Client: The target is an N-acetyltransferase from Bacteroidota.

Target sequence: MDTFPKLYTPRLILRKMDIDDVPSLVKYANNPKISDNIVNIPYPYREPDAAFRMSFIVQGFKNKNRYVFSIESKERKELIGEISLHFLDRHNNHLQLAYWIGEPFWGQGLVTEAAQAVIKFGFEQLGADLIYADCSRENIGSQKVLLKNGMQQQPVKGDLIMFRITKEEFHG

Starting minibinder: MKPDLTKAQVEAILSSLRRAKERGKKGRFYDPFGEDFEIRTPEDLDEAIAYFEDYLKKLEEEER

Structure prediction before any mutation:
Amino acid sequence: MDTFPKLYTPRLILRKMDIDDVPSLVKYANNPKISDNIVNIPYPYREPDAAFRMSFIVQGFKNKNRYVFSIESKERKELIGEISLHFLDRHNNHLQLAYWIGEPFWGQGLVTEAAQAVIKFGFEQLGADLIYADCSRENIGSQKVLLKNGMQQQPVKGDLIMFRITKEEFHG
Amino acid sequence: MKPDLTKAQVEAILSSLRRAKERGKKGRFYDPFGEDFEIRTPEDLDEAIAYFEDYLKKLEEEER
């Protein structure tokens, strides 16, 4: 795949990050309610952090290790969050799903909508055998997104809850 | 594959990890050019920071 994939949903465009996204990225990621749940999003979040994020995304796609989509709202015509798939181990075709969305957009089903498209992409285009995600026990909104996408909660280990869905479960 | 992290990139990673430590974060850290790792305890962050501090030291030695 030589071109970064673009995915469409009723309300969203999932696409490669562009330099023009930096103001929106800084605005929405600079929120401890978001950054405290994601190790790679520092707080305070500033323009140098966004510049590094762009290089991370470019390198991850070049190496075929990561697909980090900007979530663009069709209504607002701006980045409102990110959703990503990561190959953590190429030997087993398991992908980790991660996401965040700006606080003004919570509770509207937008991440559930984005995750549905990205999970389908992971299984159908990337050849995943399993997609999993984890989130904190306190992050009920994220847990609901994963459950609504048909992922099954696994036994709890520490402060994080793991969810997973197999290729067979997705197709079945 | 050989990841060629620049000094600036390693410094950005360290800055991010140190801010994560200040805030007591837990979760998965996505290493841009290596293996991702799980942060379950403050000691996991200390270990990650030490790894990238050593990386930075090696880059500085190569510049000499």
């Amino acid at each position: 795949m030589d071109t970064f994939p673009k995915l469409y949903t009723p309300r969203l465009i999932l696409r490669k990050m562009d330099i023009d996204d930096v103001p929106s990225l800084v605005k929405y990621a600079n929120n401890p309610k978001i950054s405290d749940n994601i190790v790679n999003i520092p707080y305070p979040y500033r323009e140098p952090d966004a510049a590094f994020r762009m290089s991370f995304i470019v390198q991850g796609f070049k190496n075929k290790n990561r697909y980090v989509f900007s979530i663009e709202s069709k209504e607002r015509k701006e980045l409102i969050g990110e959703i990503s798939l990561h190959f953590l181990d190429r030997h087993n075709n398991h992908l980790q799903l991660a996401y965040w969305i700006g606080e003004p957009f919570w509770g509207q089903g937008l991440v559930t909508e984005a995750a549905q498209a990205v999970i389908k992409f992971g299984f159908e285009q990337l050849g995943a055998d399993l997609i999993y995600a984890d989130c904190s026990r306190e992050n009920i909104g994220s847990q609901k997104v994963l459950l609504k996408n048909g992922m099954q909660q696994q036994p709890v280990k520490g402060d994080l809850i793991m969810f997973r869905i197999t290729k067979e479960e997705f197709h079945g | 594959m050989k990841p060629d992290l620049t000094k600036a990139q390693v410094e950005a990673i360290l800055s991010s990890l140190r801010r994560a430590k200040e805030r007591g974060k837990k979760g998965r850290f996505y290493d841009p050019f290596g293996e991702d790792f799980e942060i379950r305890t403050p000691e996991d962050l200390d270990e990650a920071i030490a790894y990238f501090e050593d990386y930075l030291k090696k880059l500085e030695e190569e510049e000499r």

Consultant: The structures and binding effects here are all computed, and only experiments could confirm them.

Client: What happens to the binder with R19A/R28K/F29E/E38Q?

Consultant: R19 touches the target's P42, hydrogen-bonds to its P44 backbone and pairs with its D49. R28 meets target L88 and Q96, F29 rests on target V39 and N40, and E38 lies near the target's similarly charged D134.

The calculation strongly disfavors this design, so the starting sequence remains the incumbent. No reliable pose emerges. Losing a salt bridge and an aromatic contact may explain it, but the swaps cannot be separated.

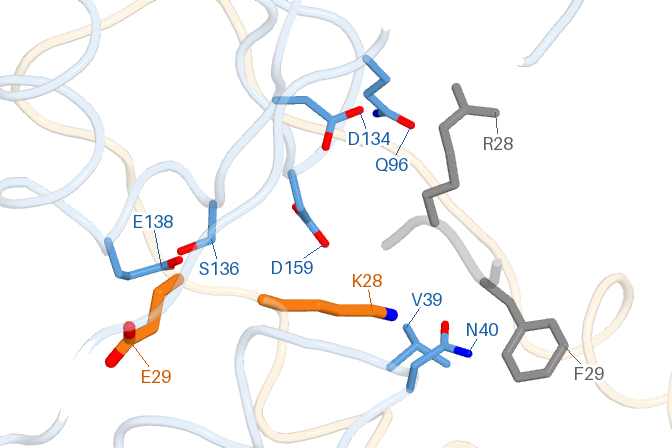
R28K/F29E overlaid on the earlier pose near target V39, N40 and Q96, with old side chains gray, new ones orange and target residues blue. Only one of the repeated predictions is pictured each time, with dashes for its possible hydrogen bonds; some don't hold up in repeat predictions, and the text doesn't count them.

Client: And K26E alone?

Consultant: K26, in a binder loop, forms a salt bridge with target D159. The design is predicted to bind far more weakly and is dropped. Its placement is uncertain, but reversing the charge probably turns attraction into repulsion.

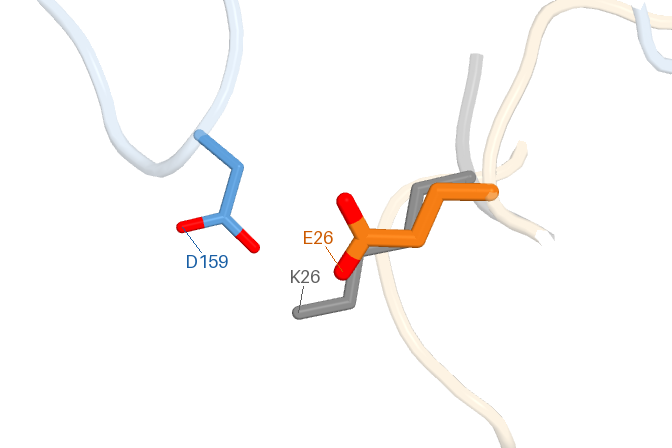
K26E overlaid on the earlier pose beside target D159.

Client: How about G27R/D31F/P32F/R40Y?

Consultant: On the binder's first strand, G27 grazes target V39 and L160, and the D31 backbone bonds to target R66. In the loops, P32 lies against target F52 and F56, while R40 has no lasting partner.

This combination is predicted to be damaging, and the incumbent stays. There is no dependable pose to inspect, though so many larger side chains could crowd the interface or distort the binder.

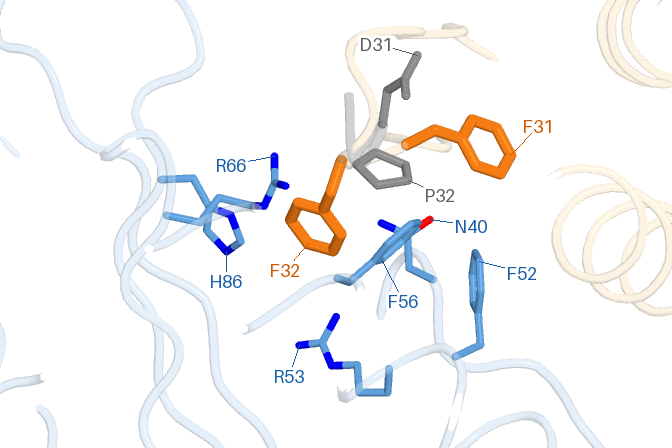
D31F/P32F near target F52, F56 and R66.

Client: What does A12D do?

Consultant: A12, on the binder's first helix, sits against target F52. The modelled interface deteriorates sharply, so alanine stays. The new contacts are unresolved, but a carboxylate would likely pay heavily for shedding water beside a nonpolar ring.

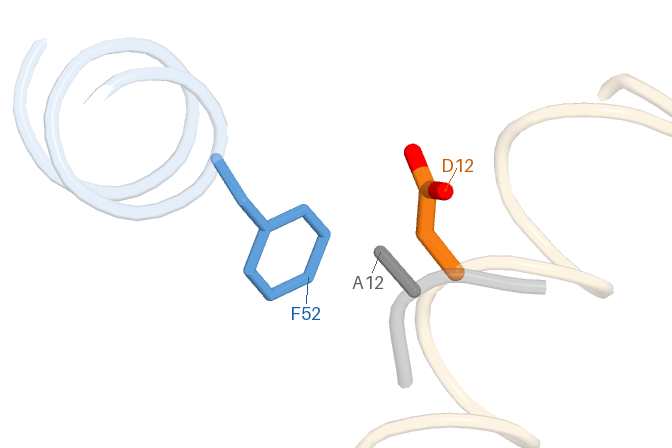
A12D beside target F52.

Client: What about Y30I/P32S?

Consultant: Y30, on the first strand, touches the target's N40, F56, R66, H86, Q96 and A98, hydrogen-bonding to Q96 and, through its backbone, to N40. P32 leans on target F52 and F56.

Predicted binding is much weaker, and neither swap is kept. The binder finds no convincing position. Isoleucine lacks tyrosine's reach and polar tip, and serine lacks proline's rigid ring, so either could be responsible.

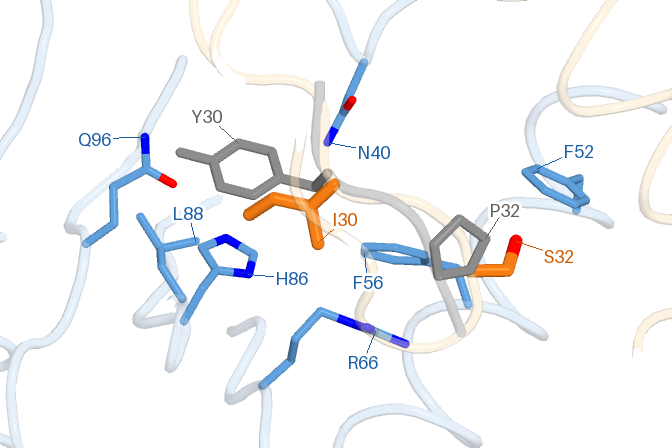
Y30I/P32S among target N40, F52, F56 and Q96.

Client: And S16I?

Consultant: S16, on the first helix, touches only target P42. This design is predicted to bind far more tightly and becomes the incumbent. I16 keeps that contact and also reaches target N40 and F52. The larger hydrocarbon side chain probably fills space between the proline and phenylalanine rings that a small, polar serine leaves open.

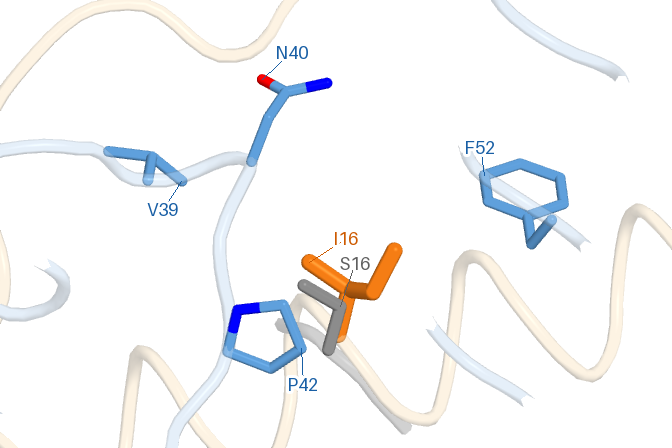
S16I near target N40, P42 and F52.

Client: With I16 in place, what does Y30E do?

Consultant: Y30 still lies among the target's N40, F56, R66, H86 and Q96. The swap is predicted to be tolerated, with no real gain, so the incumbent keeps tyrosine. E30 retains the backbone bond to target N40, touches H86 and forms a salt bridge with R66. That charge pairing may offset the lost contacts with F56 and Q96.

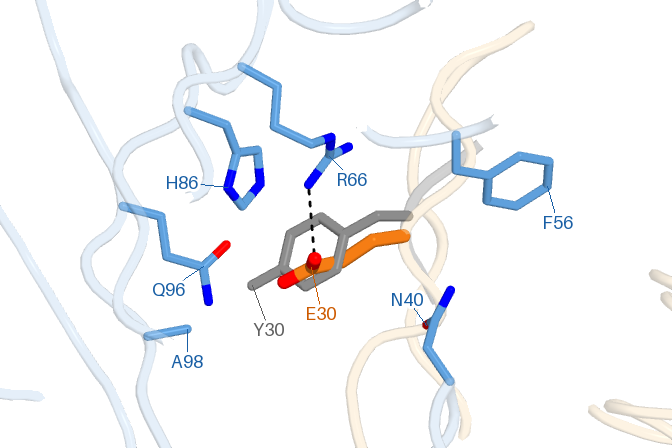
Y30E among target N40, R66, H86 and Q96.

Client: How does R19M/R28A fare?

Consultant: R19 engages the target's P42, P44 backbone and D49, while R28 touches target L88 and hydrogen-bonds to Q96. The pair is heavily disfavored by the calculation and is discarded. No trustworthy pose results. Neither replacement can reproduce arginine's polar bonds, a plausible cause, although the share of each is unknown.

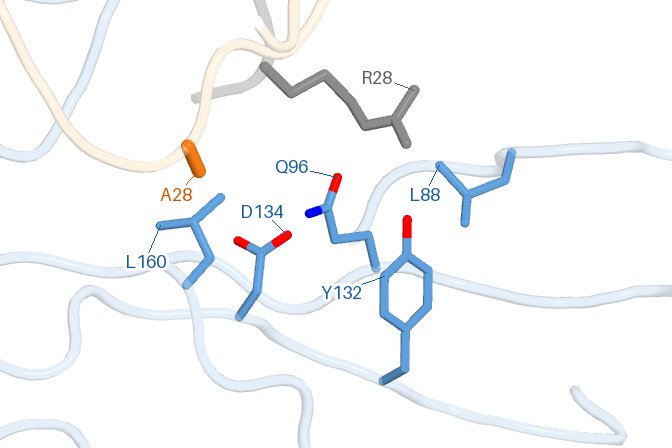
R28A overlaid on the earlier pose near target L88 and Q96.

Client: What about Y30R?

Consultant: This replaces the same tyrosine, which spans target F56, R66 and H86 and bonds to N40 and Q96. Predicted binding is essentially unchanged, and the incumbent stands. R30 preserves both hydrogen bonds and lies against F56 and H86, despite the like charge of R66 nearby. Since either charge is accepted, the backbone bond and a long, polar-tipped side chain may matter more than the sign.

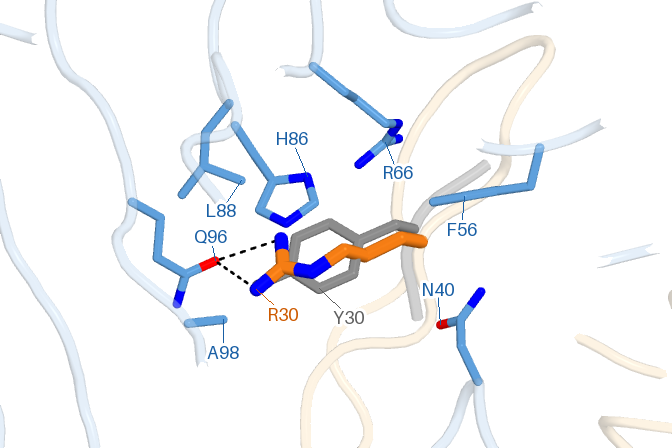
Y30R among target F56, R66, H86 and Q96.

Client: And D4E/D31S?

Consultant: D4, in the binder's opening loop, has no persistent target contact, and D31 bonds through its backbone to target R66. The pair is predicted to be advantageous, and both swaps join I16 in the incumbent. E4 still has no steady partner and S31 makes the same backbone bond, so the contacts do not explain the gain.

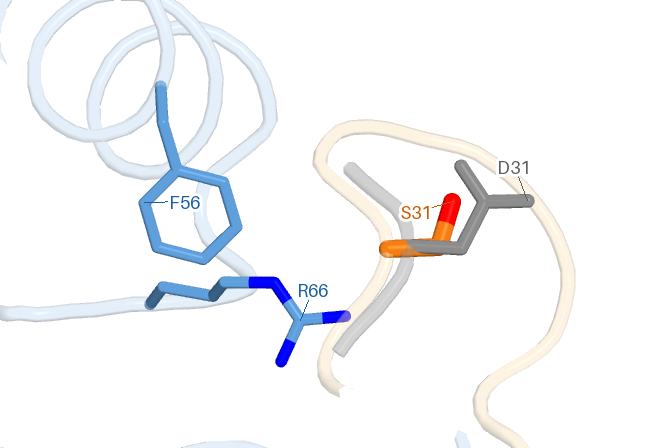
D31S beside target F56 and R66.

Client: What comes of R28Q/Y30E/F33A/D36V?

Consultant: In the incumbent, R28 touches target L88, Y30 occupies its site by target R66 and H86, and the loop residue F33 meets target N63. The binder's D36, on its second strand, pairs with target R66.

The modelled interface improves, making this the incumbent. E30 now forms a salt bridge with target R66, hydrogen-bonds to H86 and N40, and touches F56 and L88. V36 also rests on target L88, while Q28 and A33 make only glancing contact. The backbones of E4 and P32 gain bonds to target Q59 and R66 respectively, and K26 loses its bridge to target D159.

Y30E alone is neutral in the earlier design, so glutamate may benefit from removal of the binder's competing D36, but no swap can be credited individually.

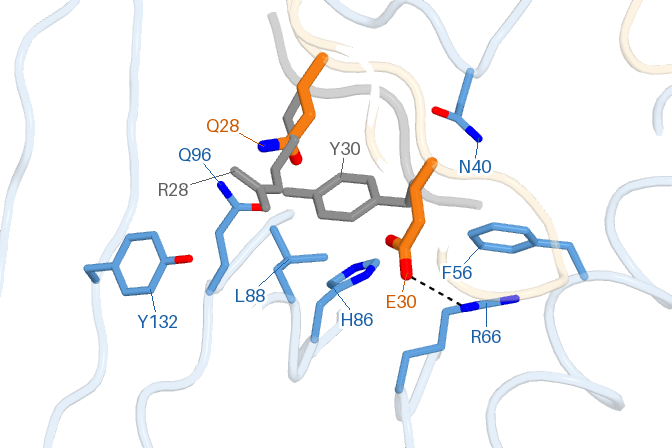
R28Q/Y30E among target R66, H86, L88 and Q96.

Client: What does E4W do?

Consultant: E4 reaches target Q59 through a backbone hydrogen bond. The calculation shows no clear preference, so glutamate stays. W4 keeps the bond and adds a contact with target N63. Because the bond uses the main chain, the side chain here probably matters little.

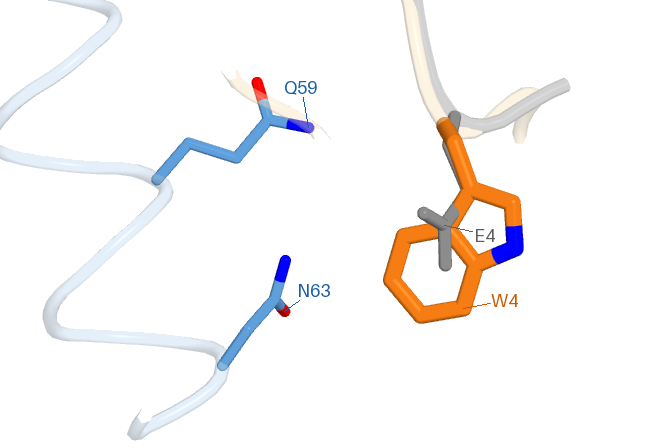
E4W near target Q59 and N63.

Client: How about K25R/P32F?

Consultant: K25, in a binder loop, hydrogen-bonds to the target backbone at S35, I38 and I41 and touches the target's D36. P32 sits on target F52 and F56, with a backbone bond to R66.

The design is predicted to bind much more weakly and is set aside. R25 gains a salt bridge with target D36 but keeps only S35 among those backbone partners. F32 adds target S55, while the binder's Q9, I13 and I16 all lose target F52. Arginine may fit poorly where lysine's compact tip gathers backbone carbonyls, and the new ring may displace the helix.

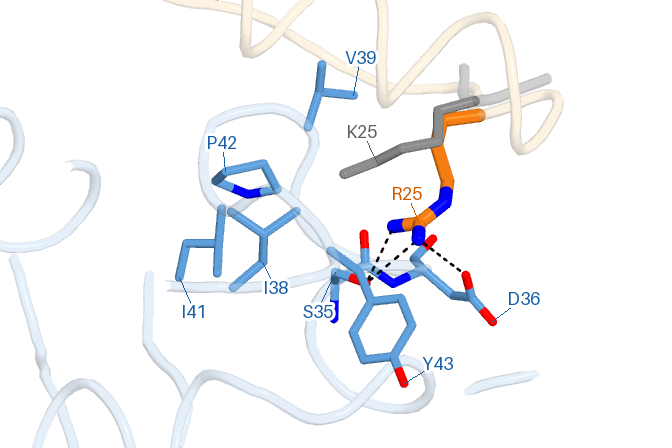
K25R beside target S35, D36, I38 and I41.

Client: And I16M/E30F/S31Q/A33I?

Consultant: I16 lies against target P42 and F52, and E30 bonds to target N40, R66 and H86. S31 and A33 only brush the surface around target R66.

These swaps are predicted to be severely damaging, leaving the incumbent in place. No pose is well defined. Phenylalanine cannot supply glutamate's salt bridge, and flexible methionine may fit less snugly than isoleucine, but both explanations are tentative.

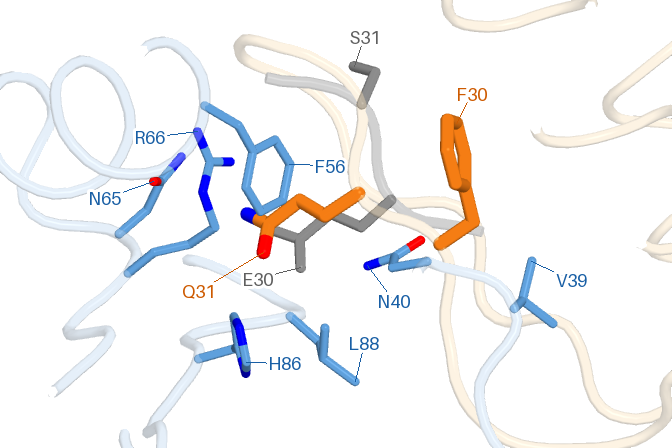
E30F/S31Q near target N40, F56, R66 and H86.

Client: What happens with L5M/I16P/R19F/S31V?

Consultant: L5 skims target Q59, and S31 skims target F56 and R66. On the helix, I16 covers target P42 and F52, and R19 holds target P42, P44 and D49.

The calculation strongly disfavors the set, and none of it carries forward. The binder cannot be placed with confidence. Proline probably disrupts the helix, and phenylalanine at position 19 cannot pair with an acid, so either or both could account for the loss.

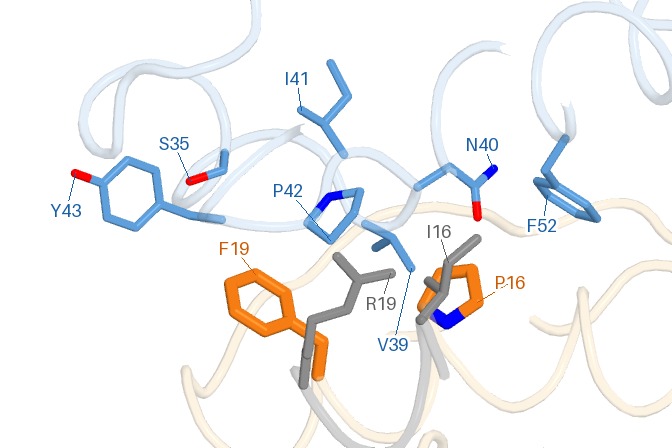
I16P/R19F near target P42, Y43 and F52.

Client: What about K25F/E30V?

Consultant: K25 bonds to the target backbone at S35, I38 and I41, while E30 bonds to target N40, R66 and H86. The modelled interface deteriorates greatly, and the incumbent is retained.

F25 lies along the target's D36 through V39 without lysine's hydrogen bonds. V30 keeps the backbone bond to target N40 and touches F56 and L88, but loses R66 and H86. Elsewhere, K26 regains target D159 and Q28 bonds to target Q96. Those gains and the nonpolar contacts apparently cannot replace the lost polar bonds.

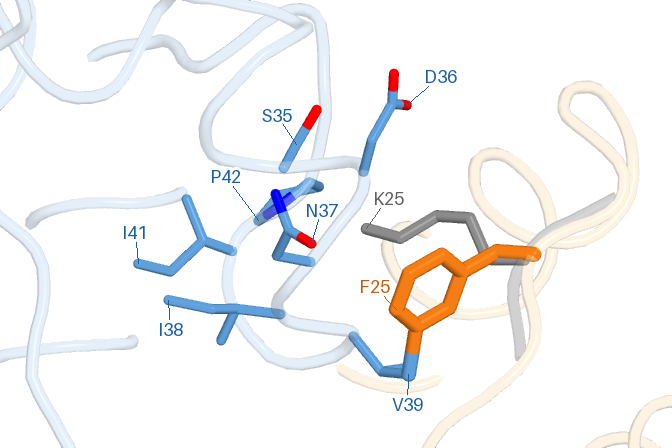
K25F beside target S35, D36, N37, I38 and V39.

Client: Which design comes out best overall?

Consultant: It carries D4E/S16I/R28Q/Y30E/D31S/F33A/D36V. It is predicted to bind far more tightly than the start, and its interface is modelled with confidence.

Final sequence: MKPELTKAQVEAILSILRRAKERGKKGQFESPAGEVFEIRTPEDLDEAIAYFEDYLKKLEEEER

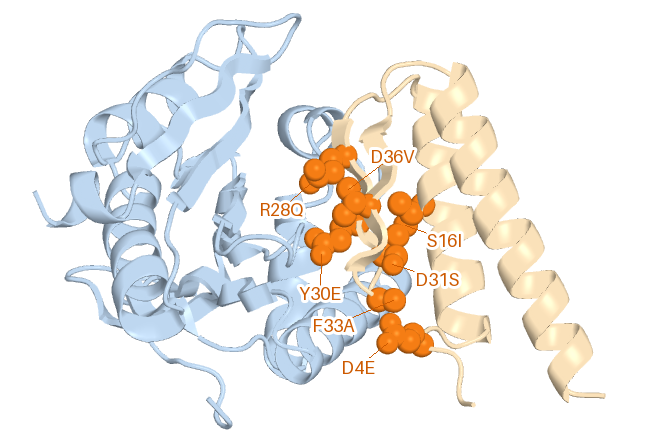
The final complex, with the target pale blue, the binder pale orange and side chains that differ from the start as orange spheres.

Client: What does this target want from a binder?

Consultant: The predictions favor a helix with a nonpolar face against the target's F52 and P42: small A12, I13 and especially I16, the only swap that helps on its own. Further along, binder R19 and R23 pair with target D49 and D36. Every design replacing R19 fares much worse, though always alongside other swaps.

They also favor lysine at binder position 25 to bond with the target backbone, F29 over target V39 and N40, and P32 against target F52 and F56, again on evidence from combined swaps. Binder position 30 suits a long side chain with a polar end, with its backbone bonded to target N40. The best design uses glutamate there, facing target R66 and H86, with V36 on target L88. Binder position 4 appears permissive.

The predictions argue against an acid at binder position 12, or at 26 near target D159. Less directly, they discourage proline within the helix, replacing P32, and purely nonpolar side chains at 19, 25 or 30.